# Side-chain changes at the interface of a minibinder and a DUF3768 protein

The surface covered by the binder comprised a helix with exposed hydrophobic side chains, an acidic loop leading into it, and the edge of a neighbouring β-sheet. It belonged to a DUF3768 domain-containing protein from Alphaproteobacteria. All structures and binding effects described here were computed, and none was measured.

Target sequence: MLTTATPAGADARLEQIARLNDRTRLGLDRSARVVITRNCLERLAEAEGAPEETIVLQARLMAAFRHCTFSEDSPERDFAAIEFLGRKVWMKIDYYDAAMEFGSEDPADASITTRVMTILLPEDY

Starting binder, 65 residues: NKVMSEGFITAEQVVNAKSERRLLRAIRQLERLIADGATPESPKEVFRHYLRLFRKKYREVVAAR

Here is the predicted structure of the unmutated complex.
């Protein structure tokens, strides 16, 4: 075991990142982008048997991820898996700069970070 | 980034769709989900948000005809 505690600044930074990720997942971050892979939408639509508008399926997925749990391996709460319509569906959050050209220089600083939440199947990774 | 380079579907893309018929279908589907007593309250909050966006877009599409 390394130490019993991480330096206080590192823990606070990690939790700040995680709280910002929670806001994105919960739909509270207006600068965030939520995207779904085409494969994920197509495979889930097939599973239902009856046609549903794509954006309604997206709304259901967002609703499902509001209550997901996170493993200890995702202390930033930037990755989760749920069961949806008989399939494992993943979400991940990536941190970009405002222009979405490069990774964010500081994911704990919402003013310079654009978050992208991607909903995908494991095979899309 | 694979996700950014492939065809992604966002709420903005669907809200910008011009199909009055598809928007109405989506609105009706959301209304049914909200009215369904088996639907928990937290998901309904998400559905109401999308419903507001779609109703706004629907009015814009109809007005533009």
């Amino acid at each position: 075991m390394l130490t019993t505690a991480t330096p206080a600044g590192a823990d606070a930074r990690l939790e700040q990142i995680a709280r910002l990720n929670d806001r994105t997942r919960l739909g509270l971050d207006r600068s965030a982008r939520v995207v779904i892979t085409r494969n994920c939408l197509e495979r889930l639509a097939e599973a239902e048997g009856a046609p549903e508008e794509t954006i309604v399926l997206q709304a259901r997925l967002m609703a499902a991820f509001r209550h997901c749990t996170f493993s200890e391996d995702s202390p930033e709460r930037d990755f989760a898996a749920i069961e949806f319509l008989g399939r494992k569906v993943w979400m991940k959050i990536d941190y970009y700069d405002a222009a979405m050209e490069f990774g964010s220089e500081d994911p704990a600083d919402a003013s310079i970070t654009t978050r992208v939440m991607t909903i995908l199947l494991p095979e899309d990774y | 980034n694979k996700v950014m380079s492939e065809g992604f579907i966002t709420a903005e893309q669907v809200v910008n769709a011009k199909s009055e018929r598809r928007l109405l279908r989506a609105i009706r589907q959301l209304e049914r989900l909200i009215a369904d007593g088996a639907t928990p309250e937290s998901p309904k909050e998400v559905f109401r948000h999308y419903l507001r966006l779609f109703r706004k877009k629907y009015r814009e599409v109809v007005a533009a005809r």

The binder's N-terminal loop ran along the target strand at Val35 to Thr37. Its helix 2 covered target Glu52 to Arg60, and its helix 3 followed the target helix from Ile55 to His67. Each mutant was made from, and compared with, the best design up to that point, called the template.

## The N-terminal loop and the helical contacts

The first change, I9L, replaced a loop isoleucine that touched target Leu41 and shared a backbone hydrogen bond with Ile36. The mutant's predicted affinity was maintained, and the template was kept. Leucine lost the Leu41 contact but retained the hydrogen bond, which may have mattered more.

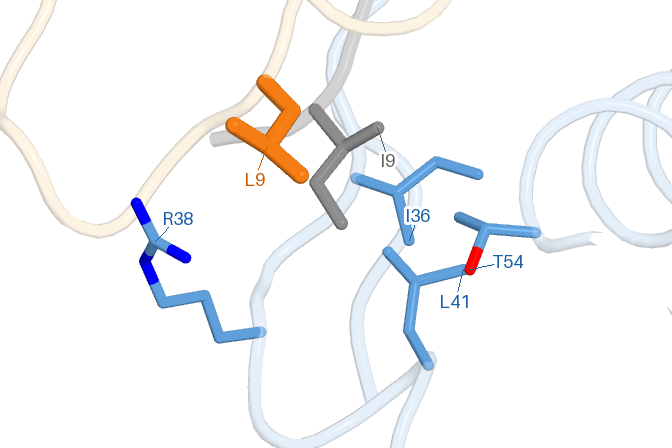
I9L is shown near target Ile36, Arg38 and Leu41, with the old side chain gray, the new one orange and target residues blue. Only one of the repeated predictions is pictured each time, with dashes for its possible hydrogen bonds; the text goes by what most predictions agree on, which may be fewer bonds.

M4L altered a loop residue resting on target Met100, and Y50N removed a helix 3 tyrosine that lay against Ala59 and hydrogen-bonded to Gln58. In predicted binding, the pair was a large step backward from the template. No reliable bound arrangement emerged. Loss of the ring was a plausible cause, although neither change was tested alone.

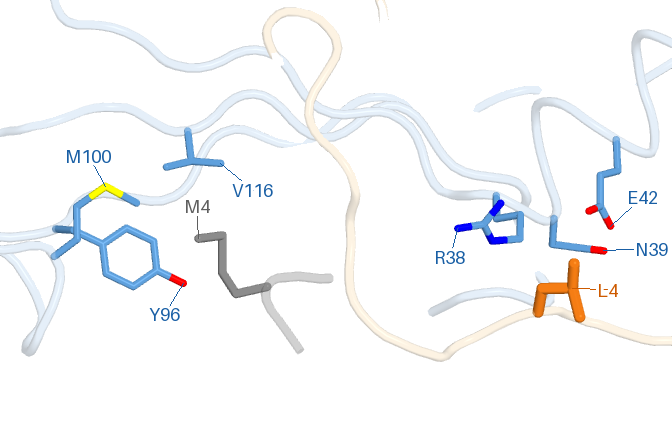
M4L is overlaid on the template's pose near target Tyr96, Met100 and Val116.

The next mutant combined Q29K with F47S. Gln29 in helix 2 had touched target Glu52, Glu53 and Val56 and hydrogen-bonded to the Glu53 backbone, while Phe47 in helix 3 had covered Ala59, Arg60 and Ala63. With both changes, the binder was predicted to be a far looser partner. Its placement was uncertain, perhaps because serine left a hydrophobic patch uncovered.

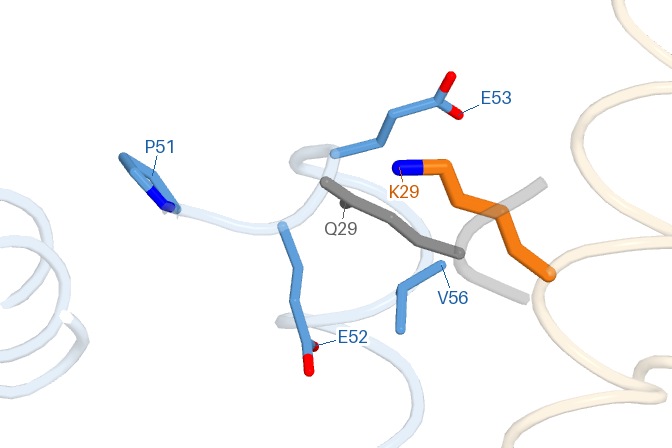
Q29K is shown with target Pro51, Glu52, Glu53 and Val56.

F8M replaced the loop phenylalanine lying over target Val35 and Thr37. Computed affinity stayed about the same, and the change was not adopted. Methionine reached the same residues, and binder Val3 gained a contact with target Tyr96, suggesting that a flexible hydrophobic chain could stand in for the ring.

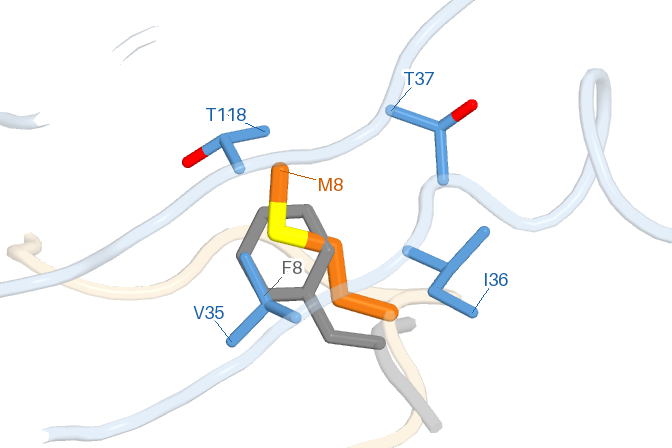
F8M is shown beside target Val35 and Thr37.

G7Y enlarged a loop glycine that only grazed target Ile36 and Arg38, while Q29N shortened the glutamine bonded to the Glu53 backbone. Modelled binding fell below that of the template. No dependable complex was obtained, but tyrosine may have strained the loop, or asparagine may have fallen short of its partner.

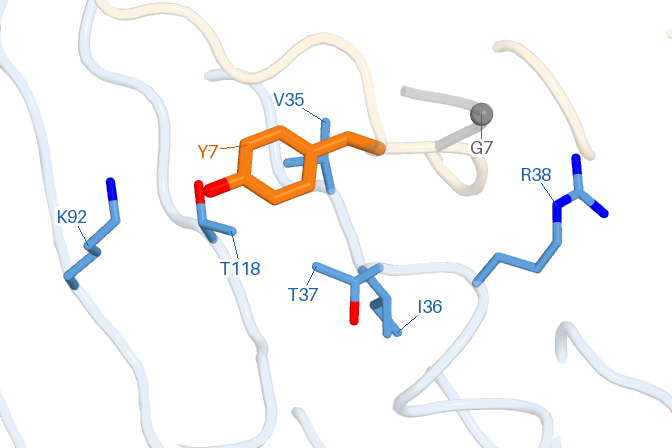
G7Y is overlaid on the template's pose near target Ile36, Thr37 and Arg38.

## Helices 2 and 3 along the target helix

R22S removed a helix 2 arginine that formed a salt bridge with target Glu53. The binder was predicted to be an essentially unchanged partner, and the template stayed. Serine scarcely reached Glu53, but binder Arg25 also paired with that glutamate and probably made Arg22 dispensable.

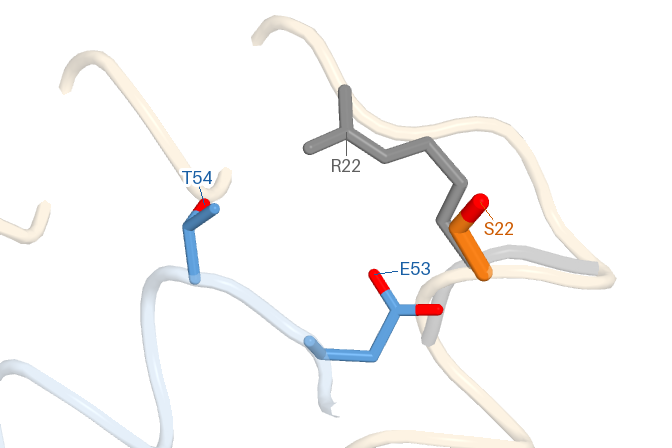
R22S is shown with target Glu53 and Thr54.

Q29N, at the contact with the target's Glu53 backbone, was next paired with S42D, which replaced a helix 3 serine hydrogen-bonded to Arg66 and His67. Predicted affinity decreased sharply. The complex could not be modelled with confidence, and any attraction between aspartate and Arg66 apparently failed to offset the disturbance to the hydrogen bonds.

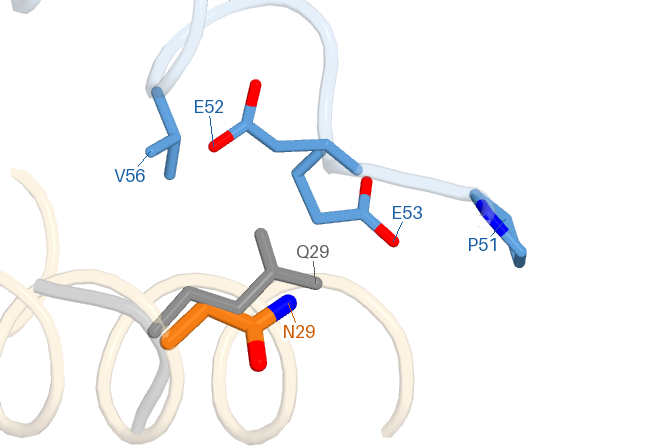
Q29N is overlaid on the template's pose beside target Glu52, Glu53 and Val56.

L30E put a glutamate in helix 2 where leucine had rested on target Val56. For predicted binding, this was a major setback relative to the template. The mutant had no well-defined position on the target, probably because burying a charge against valine costs hydration and offers no polar partner in return.

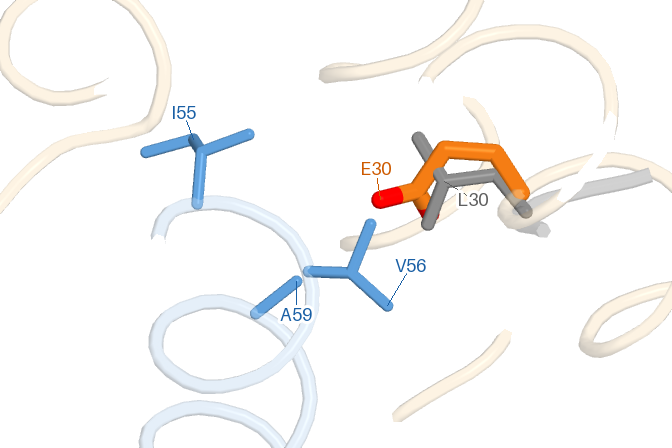
L30E is overlaid on the template's pose near target Ile55, Val56 and Ala59.

L33D replaced a helix 2 leucine lying along target Arg60, and S42W replaced the serine bonded to Arg66 and His67. Together they were expected to make the binder a much looser partner. No trustworthy pose was found; lost nonpolar contact, crowding by tryptophan, or both could have been responsible.

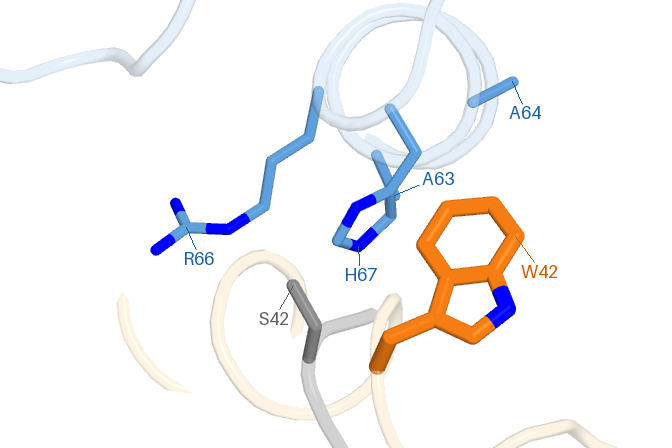
S42W is shown with target Ala63, Arg66 and His67.

V46F and F54Y enlarged two helix 3 residues, the first touching target Ala63 and Arg66 and the second Ile55. The mutant's computed affinity decreased. Its contacts could not be assigned reliably, though a phenyl ring may have been too large for the space that valine filled.

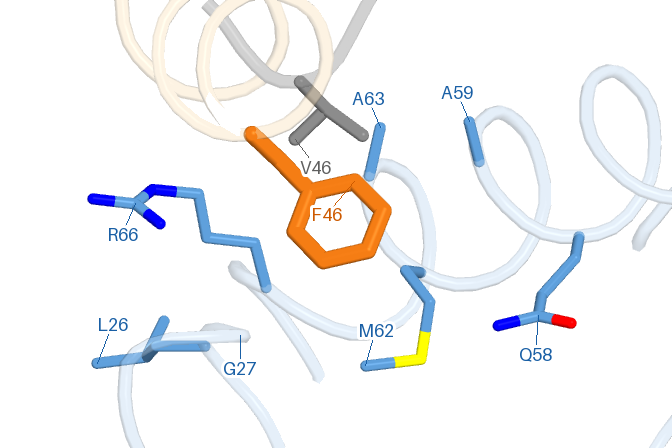
V46F is shown among target Ala59, Met62, Ala63 and Arg66.

K2N changed a loop lysine with no stable target contact, and Q29Y put a ring in place of the amide bonded to the Glu53 backbone. In modelled binding, the combination was a step backward. The bound geometry was unresolved. Gln29's contacts made Q29Y the likelier cause, but the two changes were not separated.

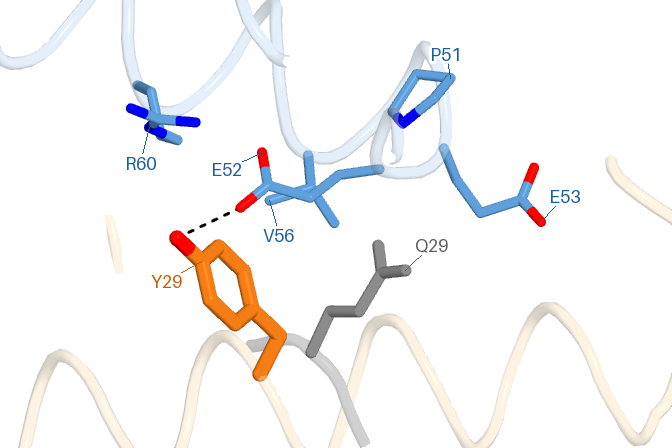
Q29Y is shown near target Glu52, Glu53, Val56 and Arg60.

F8Y added a hydroxyl to the loop ring over target Val35 and Thr37, while F54T shrank the helix 3 residue on Ile55. The binder was predicted to be a far tighter partner, and this mutant became the template. Tyr8 additionally reached target Thr118, whereas Thr54 hardly met Ile55. Binder Ala11 gained a backbone hydrogen bond with target Val34, and binder Val14 and Val46 gained contacts with target Thr54 and Met62, respectively. The binder may have settled more closely onto the surface, though neither change could be credited alone.

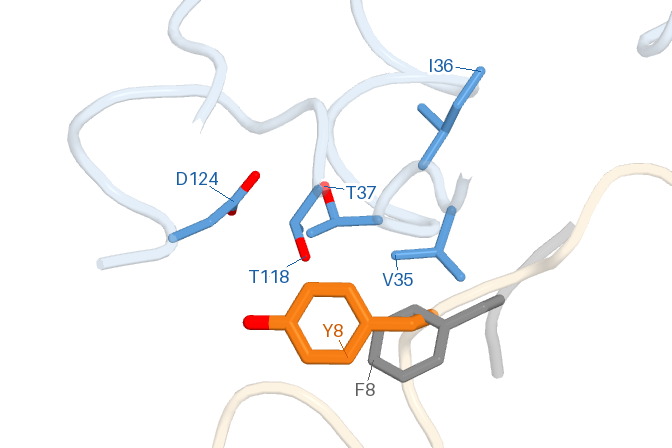
F8Y is shown with target Val35, Thr37 and Thr118.

On this template, S42Y replaced the serine hydrogen-bonded to target Arg66 and His67. Predicted affinity decreased. Tyrosine leaned on His67 but made neither bond, suggesting that this site suited a small hydrogen-bonding side chain better than a ring.

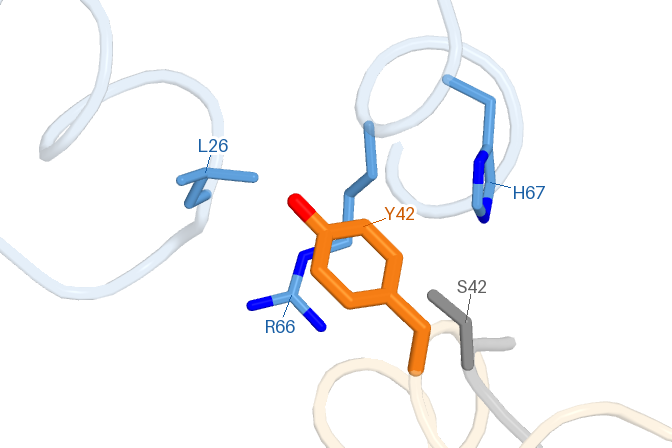
S42Y is shown beside target Leu26, Arg66 and His67.

F47L exchanged the helix 3 ring spanning target Ala59, Arg60 and Ala63 for a smaller hydrophobic group. In computed binding, it was a loss relative to the template. Leucine touched only Ala59, and a new hydrogen bond from binder Asn1 to the target's Met100 backbone apparently did not make up for the reduced coverage.

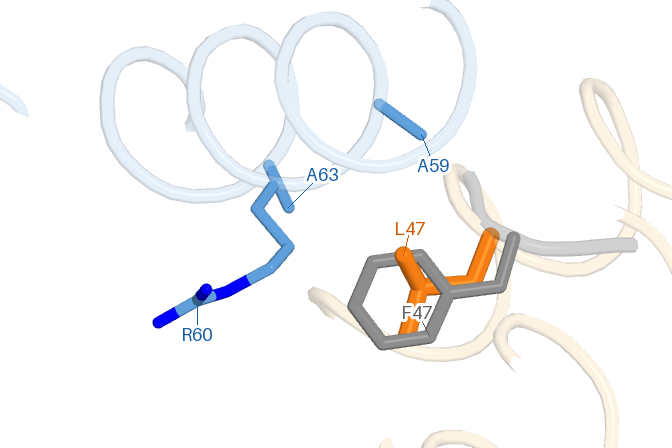
F47L is shown against target Ala59, Arg60 and Ala63.

## The acidic loop, Ile55 and the strand edge

Q29R replaced the glutamine that, in this template, touched target Val56 and bonded to the Glu53 backbone. The binder was predicted to be an equally tight partner, and the change was not carried forward. Arginine kept the Val56 contact and formed a salt bridge with Glu52, while binder Ile9 gained a contact with target Arg38. The lost hydrogen bond and the nearby positive charge of target Arg60 may have cancelled these gains.

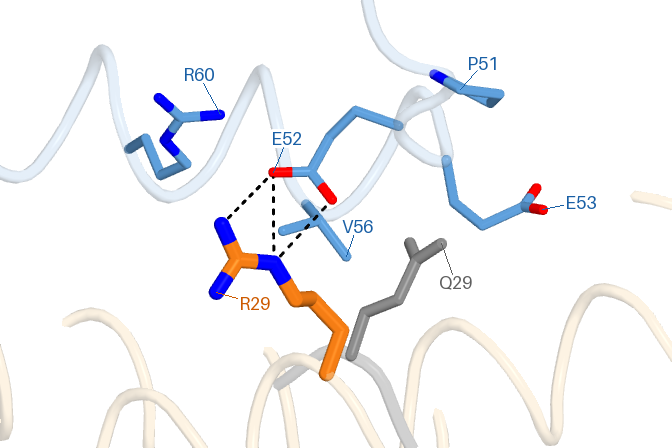
Q29R is shown with target Glu52, Glu53, Val56 and Arg60.

Q29I placed a branched hydrocarbon at the same site by target Glu53 and Val56. The mutant's predicted affinity dropped steeply. Isoleucine still touched Val56, but its side chain could not form the hydrogen bond. Binder Ala11 and Leu33 also lost their contacts with target Val34 and Arg60, so a long polar residue here probably helped to position the wider interface.

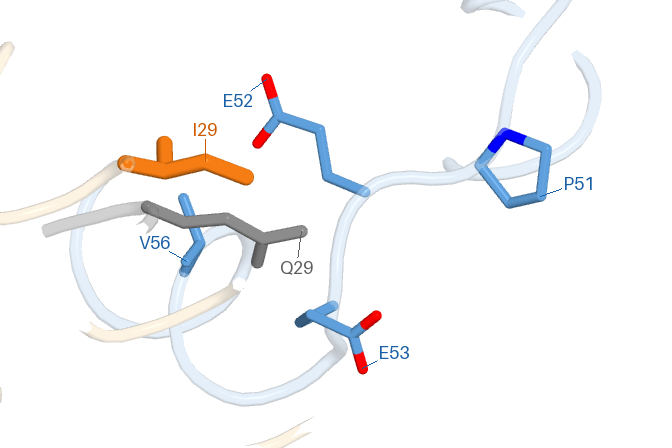
Q29I is shown near target Glu52, Glu53 and Val56.

V15L lengthened a helix 1 valine that had no consistent contact with the target. In predicted binding it was an improvement, and it joined F8Y and F54T in the template. Leucine reached target Ile55. This hydrophobic contact seemingly outweighed the loss of those from binder Ile9 to target Leu41 and Thr10 to Val35, along with the backbone bond from Ala11 to Val34.

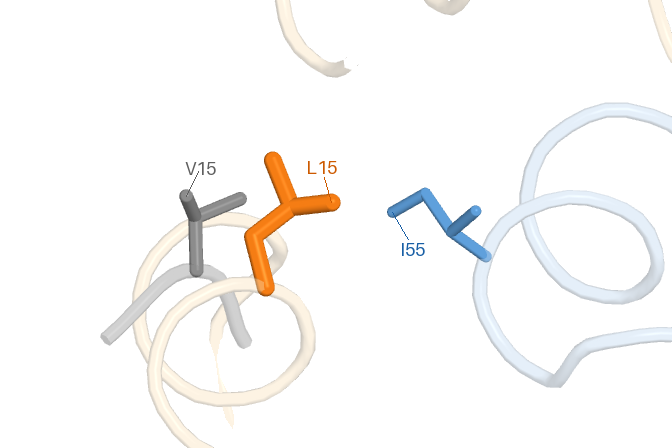
V15L is shown beside target Ile55.

K2P replaced the loop lysine that lacked a steady partner, and I9L replaced the isoleucine that now lay against target Ile36 and bonded to its backbone. The pair was expected to make the binder a tighter partner, and both changes were kept. Pro2 brushed target Tyr96, while Leu9 retained the backbone bond and rested on Arg38. New hydrogen bonds linked binder Lys18 to target Thr54, Arg25 to the target's Pro51 backbone, and the Ser42 backbone to target Arg66. Because I9L alone had been neutral in the starting design, the gain could have reflected loop stiffening by proline, the altered template, or both.

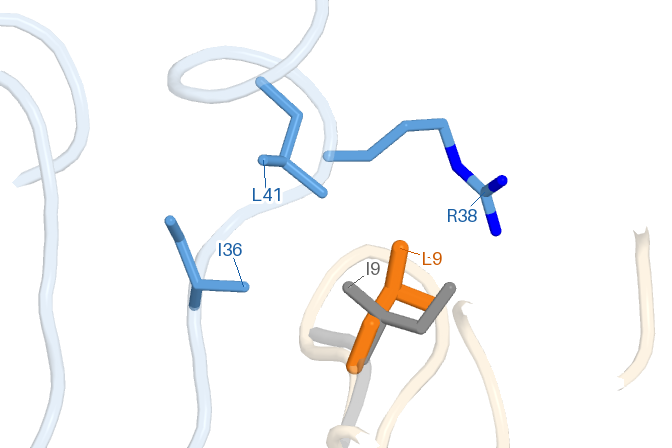
I9L is shown with target Ile36, Arg38 and Leu41.

## The interface as a whole

The best design carried K2P, F8Y, I9L, V15L and F54T. Its interface was modelled with confidence, and its predicted binding was far better than that of the starting binder.

Final binder: NPVMSEGYLTAEQVLNAKSERRLLRAIRQLERLIADGATPESPKEVFRHYLRLTRKKYREVVAAR

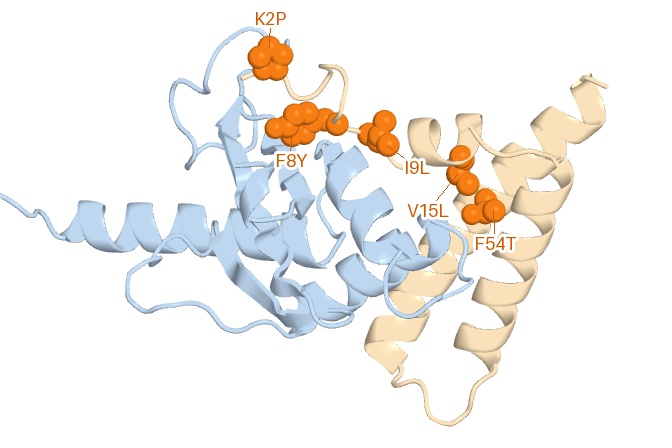
The final complex is shown with the target pale blue, the binder pale orange and the side chains that differ from the start as orange spheres.

Along the target helix, the predictions favored hydrophobic side chains of matching size: binder Leu15 on Ile55, Leu30 on Val56, and Phe47 across Ala59, Arg60 and Ala63. They also supported keeping binder Leu33, Val46 and Tyr50, although these were changed only in double mutants. At the strand edge, they favored a backbone hydrogen bond to target Ile36 from leucine or isoleucine at position 9, and a large side chain at position 8, best of all tyrosine combined with threonine at 54.

At the ends of the target helix, the predictions favored polar partners: glutamine or arginine at binder position 29 for the acidic loop, and serine at 42 for target Arg66. The salt bridge from binder Arg22 appeared optional. They disfavored a negative charge at position 30, a smaller residue at 47, a bulky ring at 42, and a short or nonpolar side chain at 29.